# Antibody replacements at the surface of MecI

The target is the methicillin resistance regulatory protein MecI.

Target sequence, whose residues carry no prefix: MKLTDAEEQLMEMIWDRDRVFMKDLIESYPDPKPATTTIATLLKRMQNKGFVGYELMGNSRQYFPLVKKSAYFSKQVKGLINNFFGSSAMQFASFFTKETDLSAKELEELKK

Starting antibody Fv, with heavy (H:) and light (L:) chains each numbered sequentially: VH: EVTLKESGPALVKPTQTLTLTCTFSGFSLSTSIDGVGWIRQPPGKALEWLANISDTFPNRYNPSLKNRLTISKDTSKNQVVLTMTNMDPVDTATYYCARVQLTYGMVWGQGTMVTVSS VL: DIQMTQSPSSLSASVGDRVTITCLASEDINNLLAWYQQKPGKAPKLLIYAADKLESGVPSRFSGSGSGTDYTLTISSLQPEDFATYYCQQSGDSPTTFGGGTKVEIK

However plausible, the structures and binding effects here are computed, not measured.

## The heavy-chain loops

Consider H:Q101N in CDR-H3, where H:Gln101 hydrogen-bonds to the backbone of the target's Asp31. Does it raise, lower, or preserve binding?

It lowers predicted binding. The mutant has no reliable pose to inspect, but asparagine is one carbon shorter and may fail to reach that backbone.

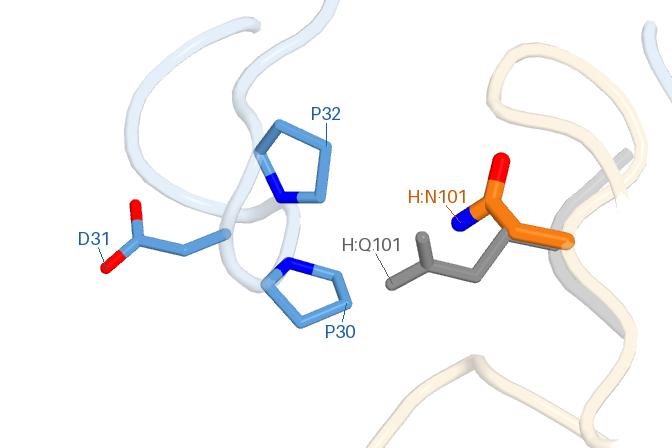
H:Q101N overlaid on the starting pose, with the old side chain gray, the new one orange, and target residues Pro30, Asp31 and Pro32 blue. These views use one predicted model apiece and draw its polar contacts as dashes; the description keeps to bonds found in a majority of the models.

In CDR-H2, H:Phe57 rests against Glu8 and Gln9, while H:Arg60 forms a salt bridge with Asp5. Is there any binding benefit from H:F57Y together with H:R60Y?

None: the pair is a predicted liability. Its contacts are uncertain, and although the lost positive charge is a reasonable suspect, this mutant cannot separate the two replacements.

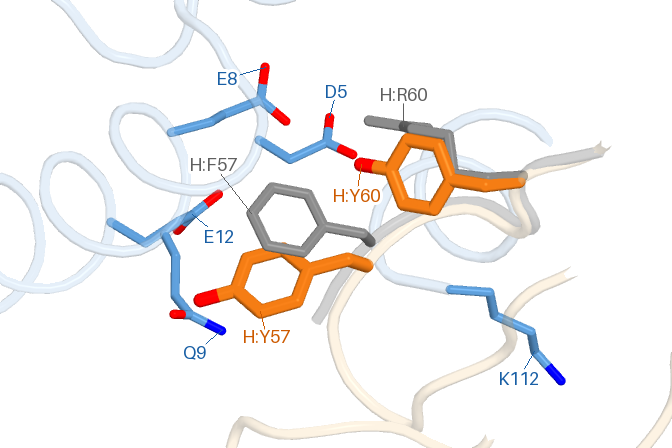
H:F57Y and H:R60Y overlaid on the starting pose near Asp5, Glu8, Gln9 and Glu12.

H:Tyr104 in CDR-H3 lies against Pro32. How does H:Y104G affect recognition of the target?

Predicted recognition suffers. No dependable structure emerges, but glycine has no side chain to cover the proline and may also loosen the loop.

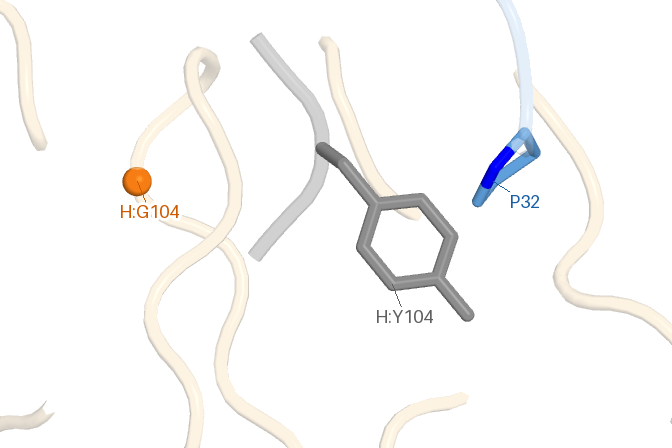
H:Y104G overlaid on the starting pose beside Pro32.

Does H:R60Y alone, replacing the arginine that pairs with Asp5, improve affinity?

No, predicted affinity drops, so this replacement is harmful even without H:F57Y. The tyrosine cannot be placed with confidence, but a neutral ring is probably a poor substitute for a positive charge beside acidic Asp5 and Glu8.

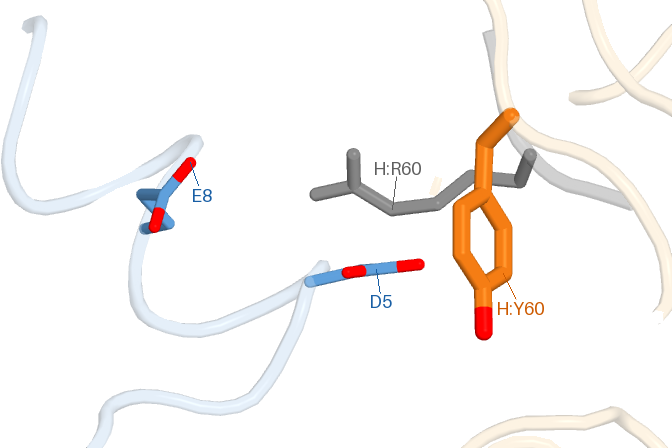
H:R60Y overlaid on the starting pose near Asp5 and Glu8.

## The light chain around Asp5 and Arg45

L:Asp93 in CDR-L3 touches Thr4 and hydrogen-bonds to the backbone of Asp5, close to that residue's own negative charge. Is L:D93N an improvement over the best design so far, still the starting Fv?

No, it is a predicted step backward. Removing a like charge sounds helpful, and there is no trustworthy pose to explain the result. Aspartate may simply be the better acceptor for the backbone hydrogen bond.

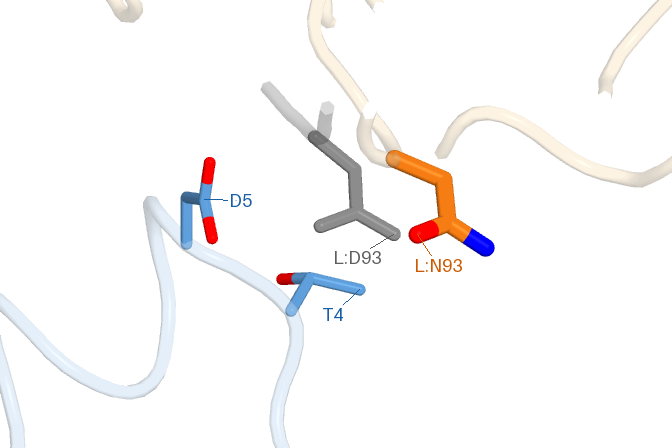
L:D93N overlaid on the starting pose beside Thr4 and Asp5.

L:Asp28 in CDR-L1 forms a salt bridge with Arg45. Were the binder to carry L:D28Y, how would it fare?

It is expected to fare worse than the best design so far. The new arrangement is unresolved, but tyrosine lacks the charge to pair with arginine, which is the likely cost.

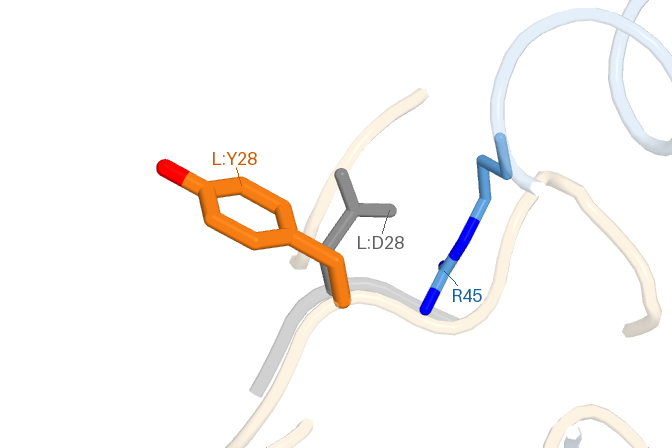
L:D28Y overlaid on the starting pose beside Arg45.

Consider L:D93Y, again replacing the aspartate that meets Thr4 and the Asp5 backbone. Does it raise, lower, or preserve binding?

It lowers computed binding and leaves the pose uncertain. Both a similarly sized amide and a large ring fall short here, suggesting that the carboxylate's hydrogen bond outweighs the nearby repulsion.

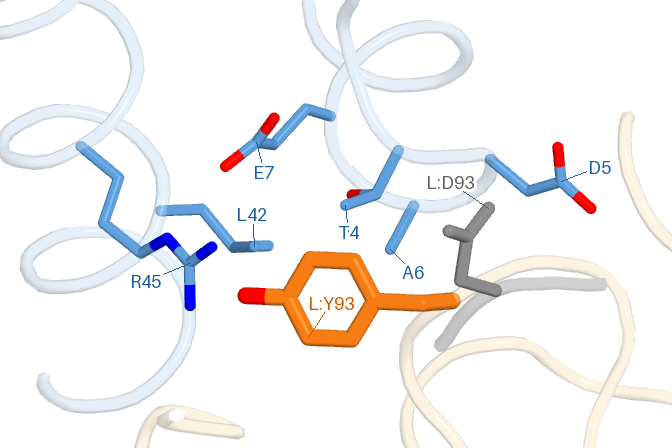
L:D93Y overlaid on the starting pose near Thr4, Asp5, Ala6, Glu7, Leu42 and Arg45.

Next door, L:Gly92 makes backbone-to-backbone hydrogen bonds with Asp5 and Ala6. Is there any binding benefit from L:G92L?

Yes, a large predicted benefit, and this mutant becomes the best design so far. L:Leu92 keeps those bonds, adds one from its backbone to Thr4, and nestles against Thr4 and Arg45. It probably fills space that glycine leaves empty and steadies the loop.

Elsewhere, L:Asn30 gains a hydrogen bond to Thr41 and contact with Leu42, and H:Thr103 shifts from Thr38 to Pro34. The salt bridge between L:Asp28 and Arg45 disappears, so a design can advance without it.

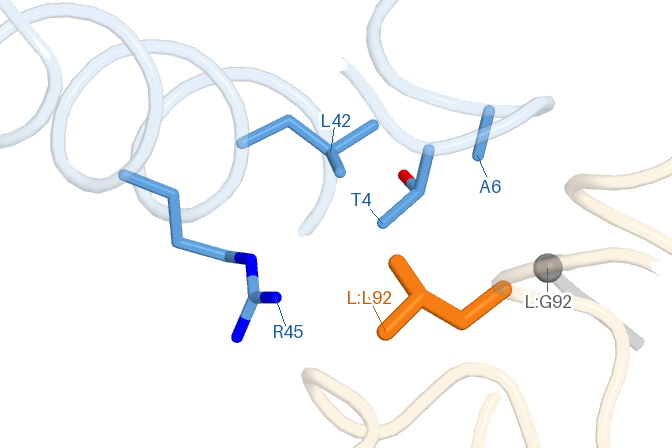
L:G92L with Thr4, Ala6, Leu42 and Arg45.

## The faces of the target's helices

H:Ile33 in CDR-H1 sits against Gln9, Met13, Tyr29 and Pro30, while L:Thr96 in CDR-L3 makes no steady target contact. With L:G92L in place, how do H:I33F and L:T96H together affect recognition?

Modelled recognition improves, and both are carried forward. H:Phe33 meets the same residues as isoleucine, while L:His96 touches Asp5 and hydrogen-bonds to it. H:Leu102 loses contact with Ala6. The larger ring may cover its mostly nonpolar patch better, and histidine gives Asp5 another polar partner, but neither replacement can be credited alone.

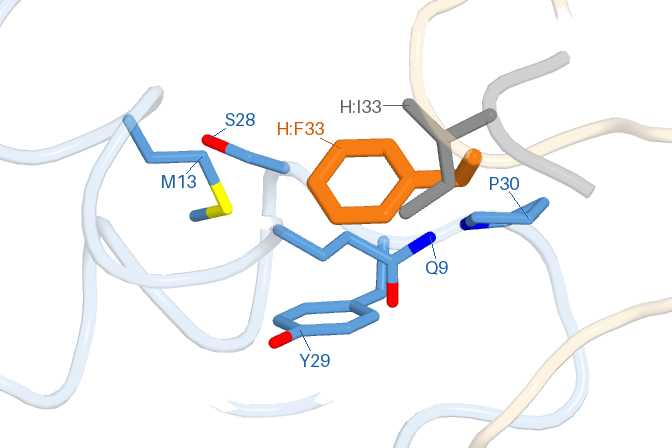
H:I33F with Gln9, Met13, Ser28, Tyr29 and Pro30.

L:Leu32 in CDR-L1 only grazes Ala6, Thr38 and Leu42. Does L:L32F improve affinity?

Yes, predicted affinity improves, and the replacement is kept. Phenylalanine sits snugly against the same residues, apparently filling a hydrophobic gap that leucine cannot span. L:Asp28 regains its salt bridge with Arg45 and also bonds to it through its own backbone. Meanwhile, H:Phe57 leaves Gln9, and L:Asn30 gives up its Thr41 hydrogen bond and Leu42 contact.

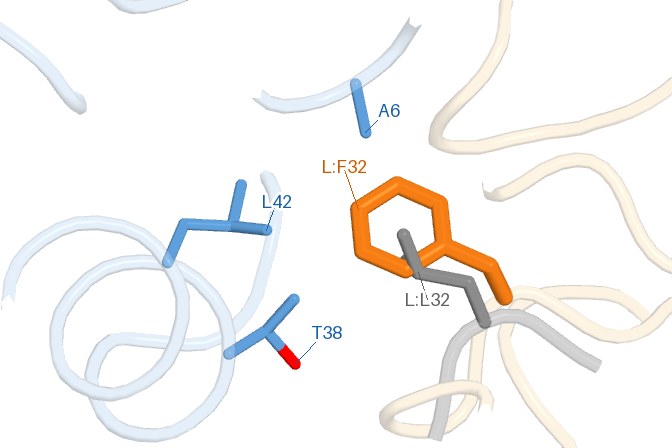
L:L32F with Ala6, Thr38 and Leu42.

## Around the target's proline-rich loop

H:Thr103 in CDR-H3 now touches Tyr29 and Pro34. Is H:T103F an improvement over the best design so far?

No, it is predicted to be on par, and threonine stays. The ring keeps Pro34 and trades Tyr29 for Thr38. H:Tyr104 gains packing and a hydrogen bond at Pro30, and H:Phe57 regains Gln9, but L:Phe32 loses Thr38 and L:Leu92 loses Thr4. The gains and losses plausibly cancel.

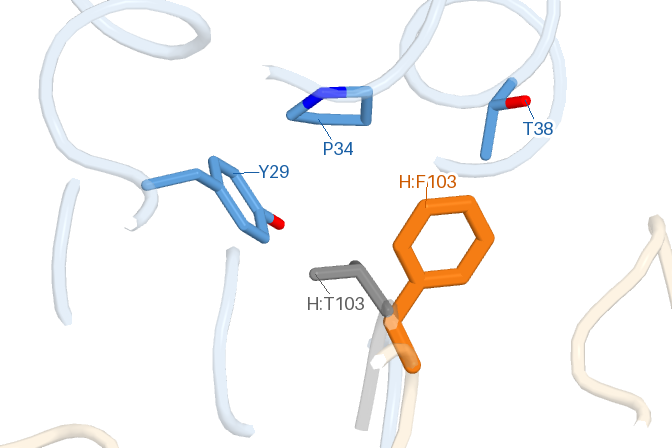
H:T103F with Tyr29, Pro34 and Thr38.

H:Phe57 by now merely brushes Glu8, and H:Tyr104 still lies against Pro32. Were the binder to carry H:F57N and H:Y104L, how would it fare?

It is expected to roughly match the best design so far, and neither replacement is kept. H:Asn57 skims Glu8, Gln9 and Glu12, while H:Leu104 maintains the Pro32 contact. One marginal contact seems to replace another, with leucine sufficient to cover the proline.

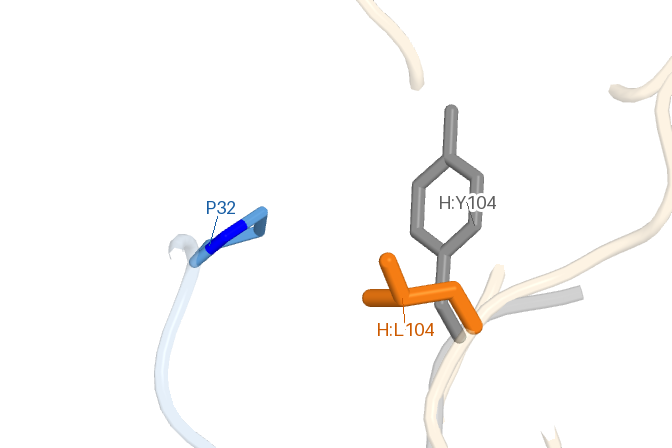
H:Y104L from the double mutant, beside Pro32.

Consider H:Y104F, which removes only the hydroxyl from the ring touching Pro32. Does it raise, lower, or preserve binding?

It preserves predicted binding, and tyrosine stays. Phenylalanine makes the same contact, so the hydroxyl appears to contribute little.

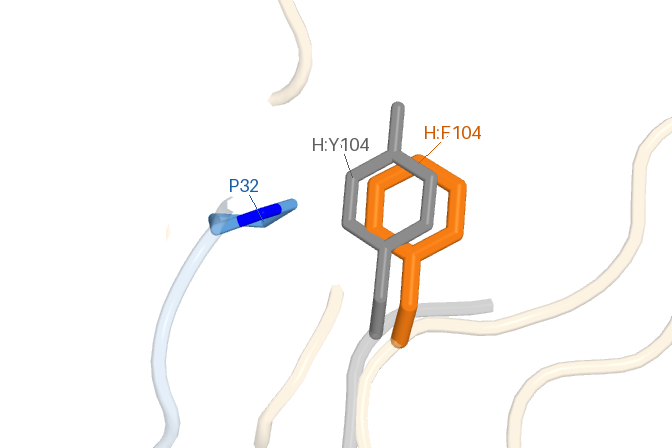
H:Y104F beside Pro32.

## Pro32 and the helix from Thr38 to Arg45

L:Asn30 in CDR-L1 hydrogen-bonds to the backbone of Thr38 and rests against Thr38 and Thr41. Is there any binding benefit from L:N30D?

None: it is a predicted liability. L:Asp30 keeps Thr41 but leaves Thr38 and forms a salt bridge with Arg45, while L:Asp28 loses its bonds to that arginine. Framework residue L:Tyr49 also loses Pro32. New contacts from H:Leu102 to Ala6, H:Thr103 to Thr38 and the L:Leu92 backbone to Thr4 do not compensate. Aspartate's side chain cannot donate a hydrogen bond to the Thr38 backbone, and it probably competes for an arginine that already has a partner.

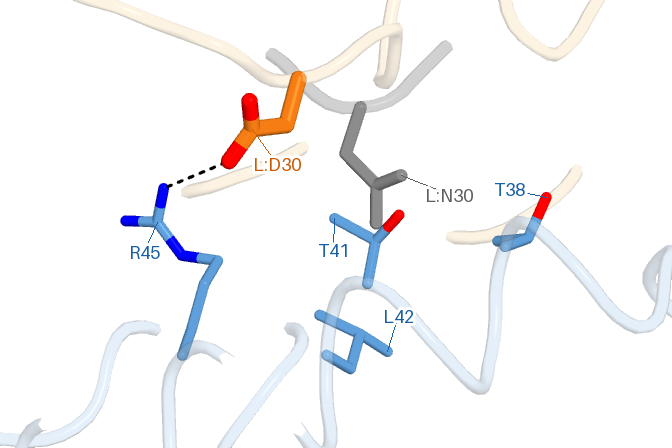
L:N30D with Thr38, Thr41, Leu42 and Arg45.

How does H:Y104L on its own, replacing the tyrosine that covers Pro32, affect recognition?

Computed recognition looks essentially the same, so the best design so far is unchanged. Leucine holds the Pro32 contact, and H:Phe57 regains Gln9. Given the setback with glycine in the starting design, this position seems to need nonpolar bulk, though not necessarily a ring.

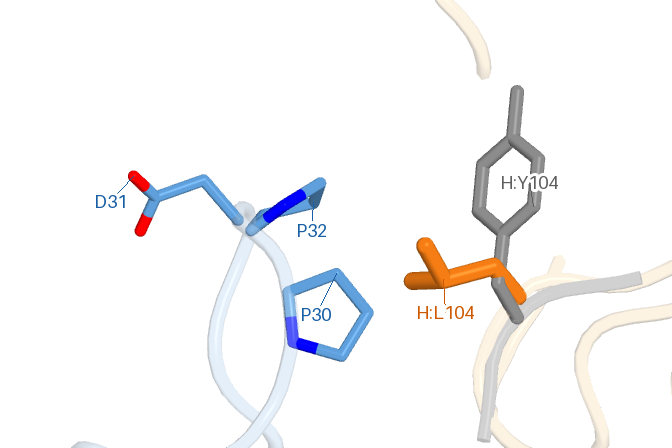
H:Y104L with Pro30, Asp31 and Pro32.

Is L:N30Y, replacing the asparagine that meets Thr38 and Thr41, an improvement over the best design so far?

No, it is a large predicted step backward. Tyrosine touches Thr41 and Arg45 and hydrogen-bonds to the arginine. As with aspartate, the Thr38 contacts vanish and L:Asp28 loses its hold on Arg45. These shared losses probably hurt both mutants, and tyrosine's bulk may add to the cost, though the contacts alone do not explain the steeper fall.

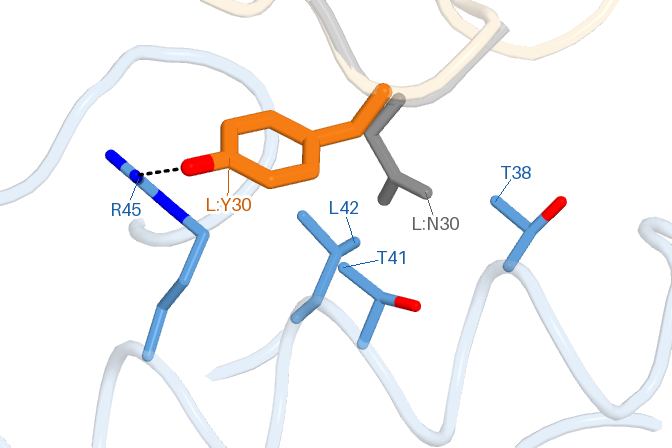
L:N30Y with Thr38, Thr41, Leu42 and Arg45.

## The whole interface

The best design overall carries H:I33F, L:L32F, L:G92L and L:T96H. Its interface is modelled with confidence, and it is predicted to bind far better than the starting Fv.

Its sequence is: VH: EVTLKESGPALVKPTQTLTLTCTFSGFSLSTSFDGVGWIRQPPGKALEWLANISDTFPNRYNPSLKNRLTISKDTSKNQVVLTMTNMDPVDTATYYCARVQLTYGMVWGQGTMVTVSS VL: DIQMTQSPSSLSASVGDRVTITCLASEDINNFLAWYQQKPGKAPKLLIYAADKLESGVPSRFSGSGSGTDYTLTISSLQPEDFATYYCQQSLDSPHTFGGGTKVEIK

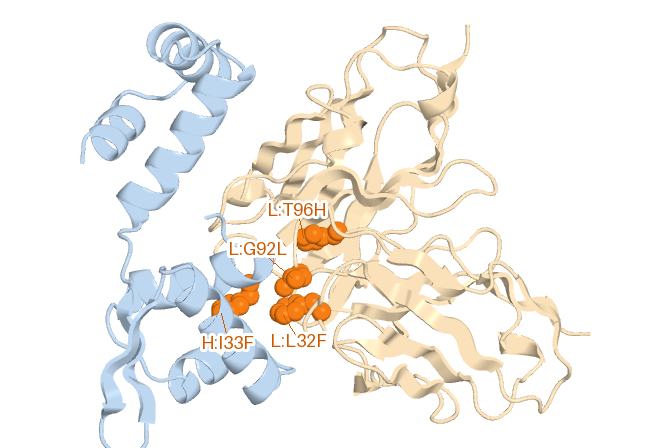
The final complex, with MecI pale blue, the binder pale orange, and side chains that differ from the start as orange spheres.

The predictions favor a binder that surrounds the target's Asp5 with polar partners: positively charged H:Arg60, which also pairs with Glu8, and hydrogen bonds from the L:Leu92 backbone, L:Asp93, L:Ser94 and L:His96. Around this center they favor hydrophobic bulk, most clearly L:Leu92 beside Thr4 and L:Phe32 against Ala6, Thr38 and Leu42. H:Phe33, over Met13 and Tyr29, is supported only jointly with L:His96. Against Pro32, tyrosine, phenylalanine and leucine serve about equally at H:104, while extra bulk at H:103 brings no net gain.

They also favor keeping L:Asn30 on Thr38 and leaving Arg45 to L:Asp28. They disfavor glycine at H:104, neutral replacements for H:Arg60, L:Asp28 or L:Asp93, and side chains at L:30 that reach Arg45 at the expense of existing contacts.